# Design review: an antibody Fv against a Bacillales protein

The target is a phosphomevalonate dehydratase small subunit-like domain-containing protein from Bacillales: MAMIETKGRILTKGKAEGTIIGTNVPLSFWGGFNPATGVVVDRHHPLCGVSLANHILVLPKGRGSCSGSGVLLDAIVSGHAPSAILLAETDEIVALGGIVAEEIFSMQLPIIVLDEAPFEQALLASTACIEEDGIVMLRY

The starting Fv is: VH: QVQLVQSGAEVKKPGSSVKVSCKASGYNFTDYYMHWVRQAPGQGLEWIGVINPKNGITAYNQKFKGRATITADKSTSTAYMELSSLRSEDTAVYYCARGNDRYIPPLTSLEVWGQGTLVTVSS VL: QIQLTQSPSSLSASVGDRVTITCSASSSVQLMYWYQQKPGKAPKAWIYKTSNLASGVPSRFSGSGSGTDYTLTISSLQPEDFATYYCQQGEGGIATFGGGTKVEIK

Co-folded model of the target and the binder:
Amino acid sequence: MAMIETKGRILTKGKAEGTIIGTNVPLSFWGGFNPATGVVVDRHHPLCGVSLANHILVLPKGRGSCSGSGVLLDAIVSGHAPSAILLAETDEIVALGGIVAEEIFSMQLPIIVLDEAPFEQALLASTACIEEDGIVMLRY
Amino acid sequence: QVQLVQSGAEVKKPGSSVKVSCKASGYNFTDYYMHWVRQAPGQGLEWIGVINPKNGITAYNQKFKGRATITADKSTSTAYMELSSLRSEDTAVYYCARGNDRYIPPLTSLEVWGQGTLVTVSS
Amino acid sequence: QIQLTQSPSSLSASVGDRVTITCSASSSVQLMYWYQQKPGKAPKAWIYKTSNLASGVPSRFSGSGSGTDYTLTISSLQPEDFATYYCQQGEGGIATFGGGTKVEIK
Repeated sequence: MAMIETKGRILTKGKAEGTIIGTNVPLSFWGGFNPATGVVVDRHHPLCGVSLANHILVLPKGRGSCSGSGVLLDAIVSGHAPSAILLAETDEIVALGGIVAEEIFSMQLPIIVLDEAPFEQALLASTACIEEDGIVMLRY
Repeated sequence: QVQLVQSGAEVKKPGSSVKVSCKASGYNFTDYYMHWVRQAPGQGLEWIGVINPKNGITAYNQKFKGRATITADKSTSTAYMELSSLRSEDTAVYYCARGNDRYIPPLTSLEVWGQGTLVTVSS
Repeated sequence: QIQLTQSPSSLSASVGDRVTITCSASSSVQLMYWYQQKPGKAPKAWIYKTSNLASGVPSRFSGSGSGTDYTLTISSLQPEDFATYYCQQGEGGIATFGGGTKVEIK
């Protein structure tokens, strides 16, 4: 079974492993995601009704209010955040949530930006393993 | 109207290959994942794999990896599924099906189905 | 890979009966999809995201469940409901279908 190894650009560092949940539709953490449960609640989002807790989230970017970083932080602290986030482009709001989690609460959530082809590969992968140096191993 | 029209029935000998086509119309072909599903006579549905027609990236049910090849031709809005080293247990109706969104297979419904292609493998 | 077990494999019921079909997953999944298939026809999307009826599906159908256990219920069986029903999930990068439940009218 071939695994694909790629290296992404680190927004926040950490190690994680888990089952992938992915979409190519941006998600608003403010209003679209419940940090108390980890569930996507935006009725117009394809992941509506899905818990992101303890999964590797593959998402092109966040959207909406800068308050989304606080929502993500609440989820990290409560244990309902994704284990990692793989992005298609830099997202400062998502990154800030991870930065504050590490700086204030000593909790790591790796956030990695992937180029277009690796991002598409991640959307179809079953699991991912993320290393501190930004290496992402995709298993199909 | 969104439609998937498949190629006609085929009779094949064991050890040969078959290539089933699925022509899409009524929507932008590269915007949606295309799935292949088969159904042996009197049996249930079995997922074969999926392709993103925009970039050709595929994923397969492990049962078929090594024997199944899914491709797409953007210029003709046609997806293909080729199955090699055919055996009698590969006798089935083969369907193409489009998901409702451009999202990954685990979380999408298969909303548009082709009419099916009967492939018969007889010794 | 996650396995889906449907129960029963077949049933006969009278018009007006309440019918319940179950789908059990070998490990927890978050959403379940259901399809109706009539003989000689392609499957039709019937219920998506566990409990949402596809367009044109009568309100006598409902879906529910979570974790490993999901159900499709017909509150008052009608003659046109004769069909085979399949559950489907896609976690772990692979779509899987249950073995099907054939519903026959007595």

Numbering is sequential along each chain. Binder residues are marked heavy or light, and all others belong to the target.

On one side of the site, a target helix presents Glu120 and Leu124 to the heavy chain. On the other, target loops containing Asn24 and Pro46 to Ser51 meet CDR-H3, CDR-L1 and CDR-L2. CDR-L3 reaches a strand at Ser126.

Nothing here has been assayed: all structures and effects on binding are model predictions. Each mutant is compared with its parent, the best design so far.

## The helix and its flanking contacts

Heavy N55R + light G93Y: predicted binding deteriorates sharply versus the parent. In the parent, heavy Asn55 hydrogen-bonds to Glu120, and light Gly93 grazes Leu124, Ala125 and Ser126. The mutant cannot be placed reliably, so crowding by the tyrosine is only a possible explanation.

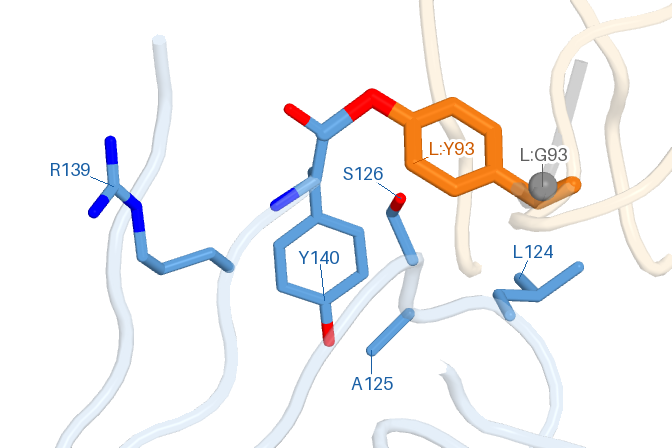
Light G93Y near target Leu124, Ala125 and Ser126, with the old residue gray, the new one orange and the target's residues blue. The close-ups each come from a single predicted structure, whose polar contacts are dashed; the discussion ignores those that don't recur across predictions.

If you make heavy Y33G+R102I+Y103F, predicted binding goes down steeply. The parent rests heavy Tyr33 against Leu124 and heavy Tyr103 against Asn24, which heavy Arg102 only brushes. Glycine removes a ring that covers a hydrophobic side chain, a plausible cost, but no dependable structure emerges to show it.

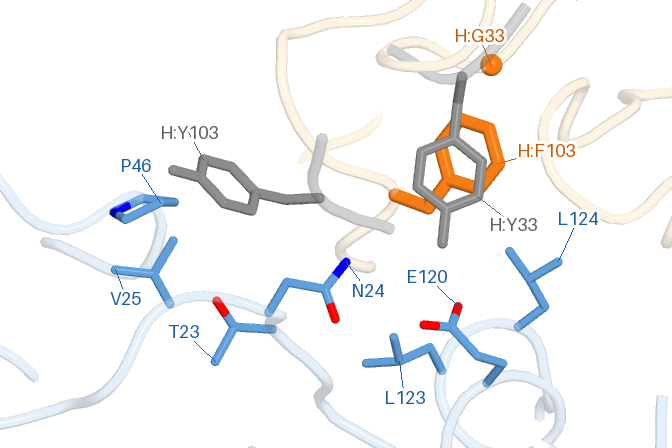
Heavy Y33G+Y103F with target Asn24, Val25, Glu120 and Leu124.

The computed affinity conferred by heavy I57Y + light K49R trails the parent's by a wide margin. Heavy Tyr57 extends the isoleucine's packing from Glu120 to Ala117 and Gln121. Light Arg49, however, loses the lysine's hydrogen bond to the Pro46 backbone, suggesting that side-chain geometry matters there as well as charge.

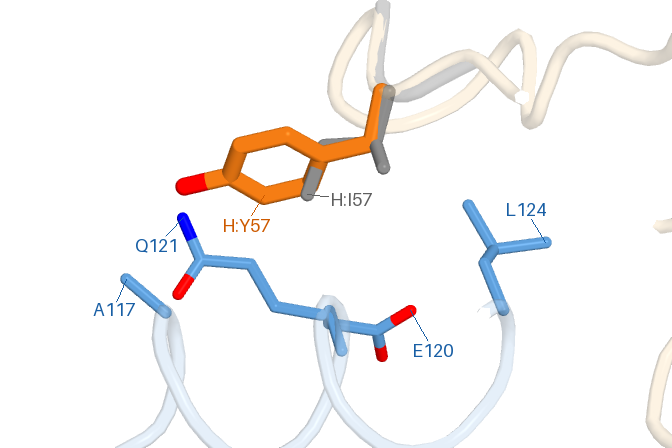
Heavy I57Y beside target Ala117, Glu120, Gln121 and Leu124.

According to the structural model, heavy Y103V + light G93R decreases binding. Heavy Val103 hydrogen-bonds to Asn24 through its backbone but gives up the ring's packing. Light Arg93 reaches much further than glycine, bonding to the Ile20 backbone and lying against Leu123 to Ala125. These gains may not repay the lost ring or the cost of confining a charged side chain.

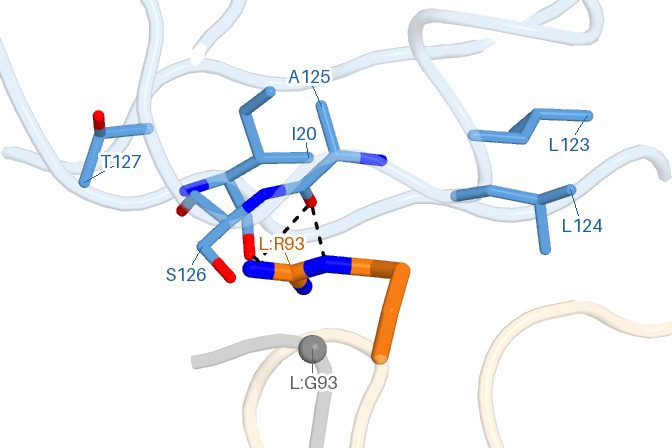
Light G93R among target Ile20, Leu123, Leu124 and Ala125.

## The target loops and neighbouring strands

The binder with heavy I104L + light Q30Y+K49Y should bind far less avidly than the parent. Heavy Ile104 originally just skims Gly22, whereas light Gln30 and light Lys49 hydrogen-bond to the backbones of Ser51 and Pro46, respectively. Rigid rings may be unable to reproduce those bonds, though the mutant's placement is uncertain.

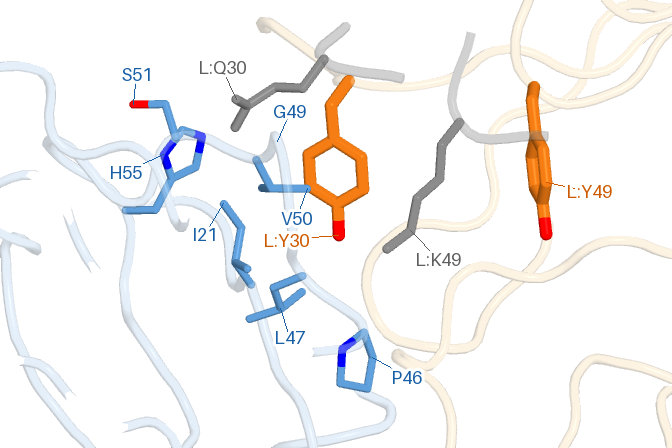
Light Q30Y+K49Y near target Pro46, Val50 and Ser51.

Heavy Y103W + light G92L: modelled binding deteriorates versus the parent. Heavy Trp103 still lies against Asn24 and adds a backbone hydrogen bond to it. Light Leu92 keeps the glycine's backbone bond to Ser126 while gaining packing there and at Thr19. The contacts do not explain the decline.

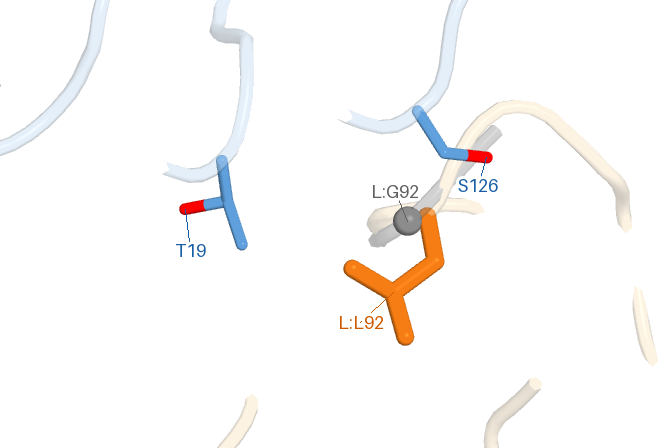
Light G92L beside target Thr19 and Ser126.

If you make heavy Y103K + light Q30I, binding is expected to fall a long way. Lysine removes the ring that meets Asn24, and isoleucine has no polar group to replace the glutamine's bond to Ser51. Either loss could matter, but the model settles on no trustworthy complex.

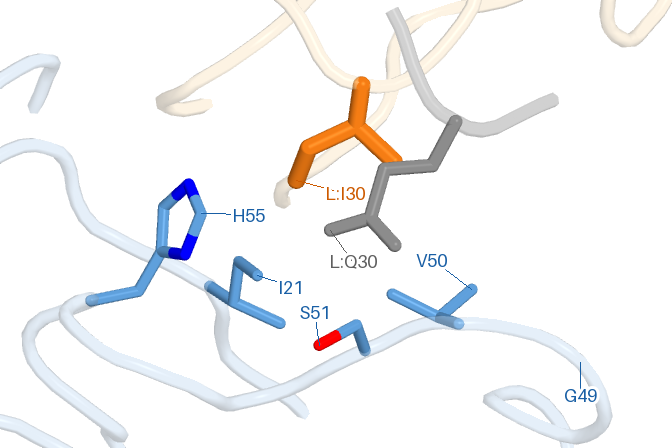
Light Q30I near target Gly49, Val50 and Ser51.

The predicted affinity conferred by heavy I57R+I104H + light G93Y falls far short of the parent's. Polar groups replace heavy Ile57, which sits against Glu120, and heavy Ile104, near Gly22. The new contacts are unresolved, as in the earlier mutant carrying light G93Y, which casts suspicion on that tyrosine without isolating it.

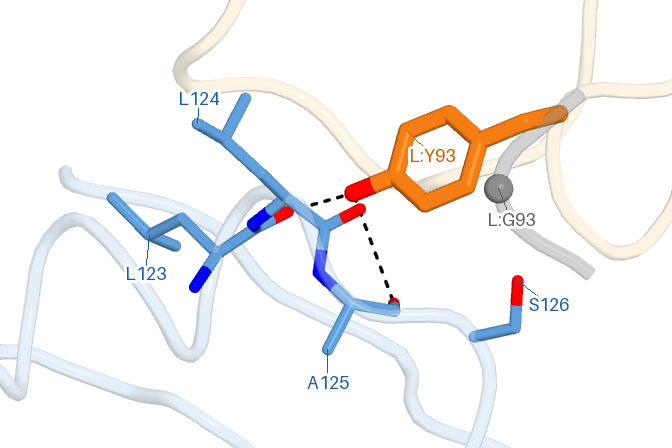
Light G93Y with target Leu123 to Ser126.

The binder with heavy Y103R + light Q30Y should hold the target much more weakly than the parent. The residues serving Asn24 and Ser51 are again replaced together, and again no reliable arrangement results. Similar outcomes from different replacements suggest that at least one of the original side chains is important.

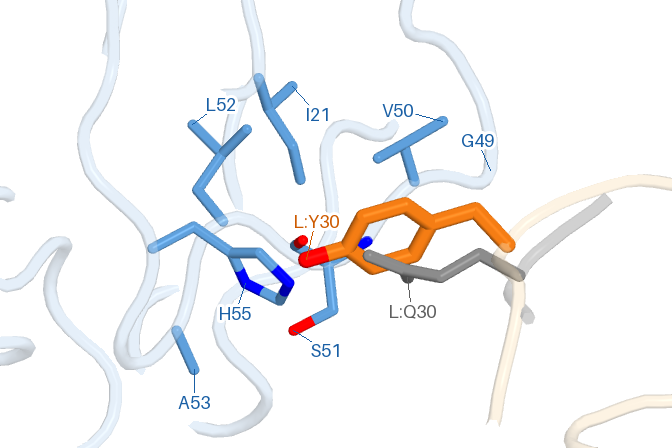
Light Q30Y, laid onto the parent's pose, near target Val50, Ser51 and His55.

## CDR-H2 and the Glu120 face

Heavy N52Y+R102H: computed binding weakens versus the parent. Where arginine only brushes Asn24, heavy His102 packs against Val25 and Pro46, and heavy Ile104 gains contact with Leu47. Heavy Tyr52 forfeits the asparagine's hydrogen bond to Glu120, which may outweigh the extra packing.

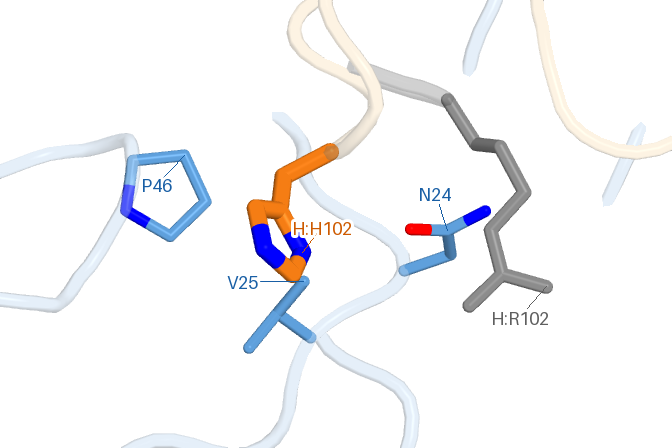
Heavy R102H beside target Asn24, Val25 and Pro46.

If you make heavy A59M + light G92Y, predicted binding goes down. Heavy Met59 retains the alanine's contact with Leu124 and reaches Tyr140. Light Tyr92 adds Thr19 and keeps the Ser126 bond. These contacts reveal no penalty, but both replacements of light Gly92 accompany declines, so the loop may need glycine's backbone freedom.

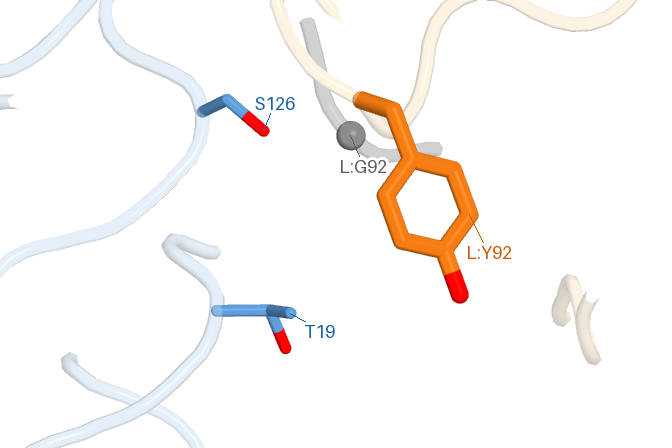
Light G92Y beside target Thr19 and Ser126.

The modelled affinity conferred by heavy Y33A+N55K trails the parent's badly. Heavy Lys55 trades the hydrogen bond to Glu120 for packing and a salt bridge with Glu116, while heavy Ala33 loses hold of Leu124. A salt bridge is probably poor compensation for uncovering that leucine, although the edits are not tested separately.

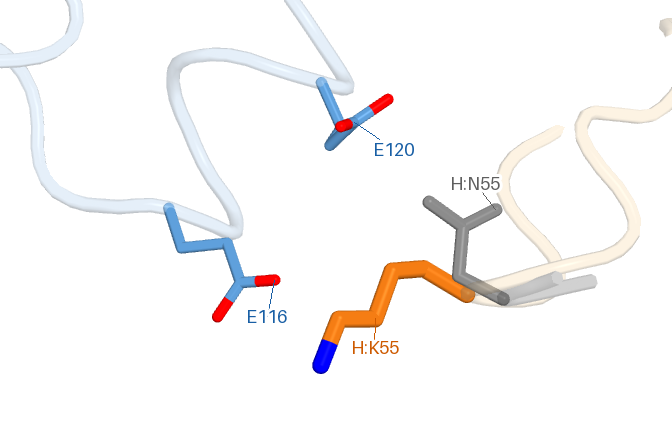
Heavy N55K with target Glu116 and Glu120.

## CDR-H3 and the surface around Ile21

According to the structural model, heavy P106Q+E111A increases binding, and this mutant becomes the parent. Heavy Pro106 has no lasting target contact, but glutamine hydrogen-bonds to the backbones of Gly22, Leu123 and Ala125. Its amide can both donate and accept hydrogen bonds, which suits exposed main chain.

Elsewhere, heavy Tyr103 gains a backbone-to-backbone bond with Asn24, heavy Ile104 meets Leu47, and heavy Gln62 bonds to the Tyr140 backbone. Heavy position 111 makes no steady contact before or after, so heavy Gln106 is the likelier contributor, though the alanine could act through loop shape.

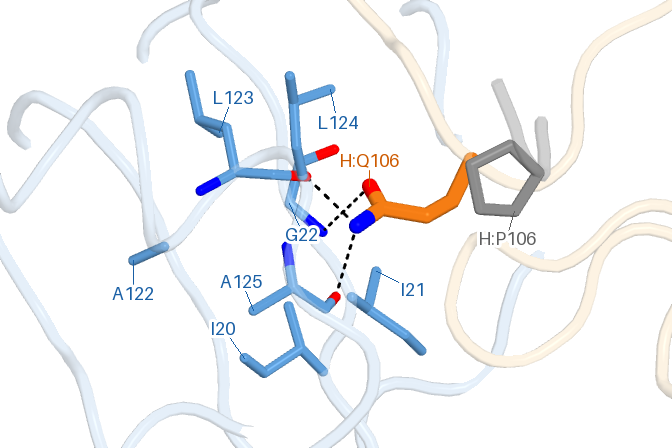
Heavy P106Q among target Ile20, Gly22, Leu123 and Ala125.

The binder with heavy N52Y+L107M should bind less avidly than this new parent. Heavy Leu107 now rests on Val50; methionine keeps that contact and adds Ile21, while light Gln30 also picks up Val50. Heavy Tyr52 again loses the Glu120 hydrogen bond, making it the more likely liability.

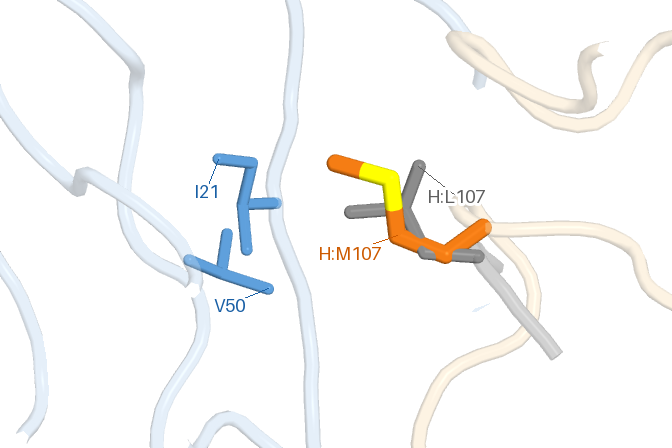
Heavy L107M beside target Ile21 and Val50.

Heavy N55S+L107F + light I94Q: predicted binding improves over the parent, and all these edits are carried forward. Heavy Phe107 spreads from the leucine's Val50 contact onto Ile21 and Leu47, a hydrophobic patch well suited to a broad ring. Heavy Ser55 packs against Glu120 without the former hydrogen bond, and light Gln94, like the isoleucine, only grazes Ser126. Heavy Gln106 exchanges its bond to the Leu123 backbone for one to the Ile20 backbone. The ring is a plausible source of the gain, but no mutant isolates it.

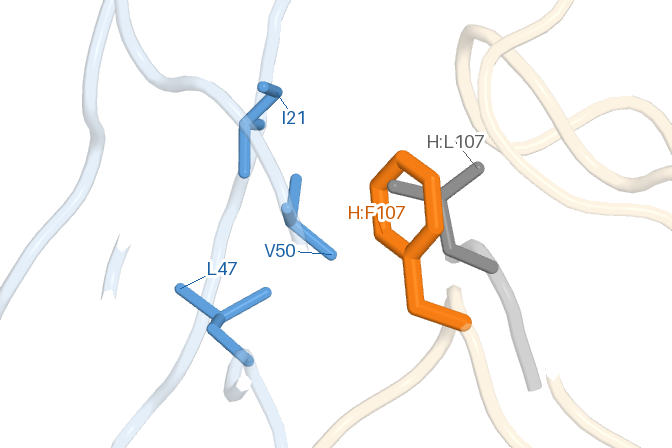
Heavy L107F with target Ile21, Leu47 and Val50.

If you make heavy V50E+T58S+R102L, computed binding drops sharply, so the parent stands. Heavy Glu50 presses against Leu124, which the valine hardly reaches, and burying a carboxylate beside leucine is probably costly. Heavy Ser58 stays marginal to the interface. Heavy Leu102 swaps faint contacts with Val25 and Pro46 for a backbone bond to Asn24, while heavy Ile104 loses its packing against Thr23, which may also contribute.

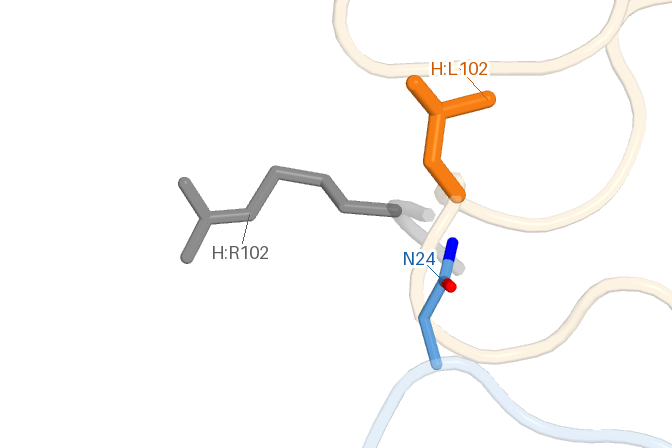
Heavy R102L near target Asn24, with the parent laid onto the mutant's pose.

## The whole interface

The best design carries heavy N55S+P106Q+L107F+E111A + light I94Q and is predicted to bind far better than the starting Fv: VH: QVQLVQSGAEVKKPGSSVKVSCKASGYNFTDYYMHWVRQAPGQGLEWIGVINPKSGITAYNQKFKGRATITADKSTSTAYMELSSLRSEDTAVYYCARGNDRYIPQFTSLAVWGQGTLVTVSS VL: QIQLTQSPSSLSASVGDRVTITCSASSSVQLMYWYQQKPGKAPKAWIYKTSNLASGVPSRFSGSGSGTDYTLTISSLQPEDFATYYCQQGEGGQATFGGGTKVEIK

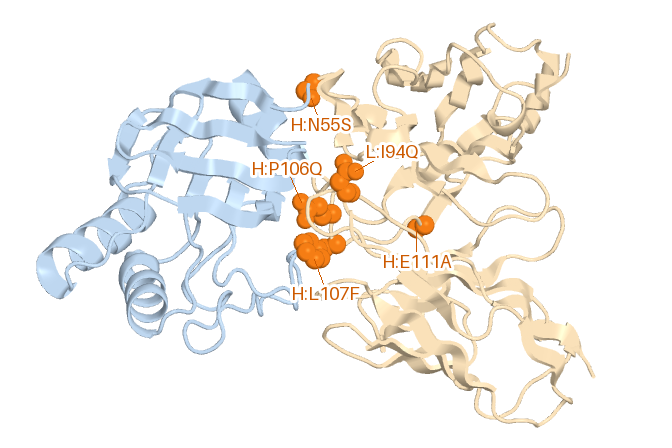
The final complex, with the target pale blue, the binder pale orange and side chains that differ from the start as orange spheres.

The predictions favor a CDR-H3 that combines polar and hydrophobic contacts: glutamine at heavy 106 to reach the target backbone at Ile20, and phenylalanine at heavy 107 to cover Ile21, Leu47 and Val50. Heavy Tyr103 and heavy Ile104 extend this surface over Thr23 to Val25, Pro46 and Leu47.

On the helix, they favor covering Leu124 with heavy Tyr33, heavy Ile57 and heavy Pro105, and keeping the short amide of heavy Asn52 on Glu120. A small polar residue suits heavy 55. Light Gln30 and light Lys49 supply hydrogen bonds to the target's loop backbone, while glycine remains the preferred choice at light 92 and 93.

They disfavor stripping the ring from heavy 33, tyrosine at heavy 52, long basic residues at heavy 55, charge against Leu124, bulk at light 92 or 93, and replacing light Gln30 or light Lys49. Every mutant combines edits, so these preferences are inferences. Added contacts alone are a poor guide, since several mutants gain them and are still predicted to bind less well.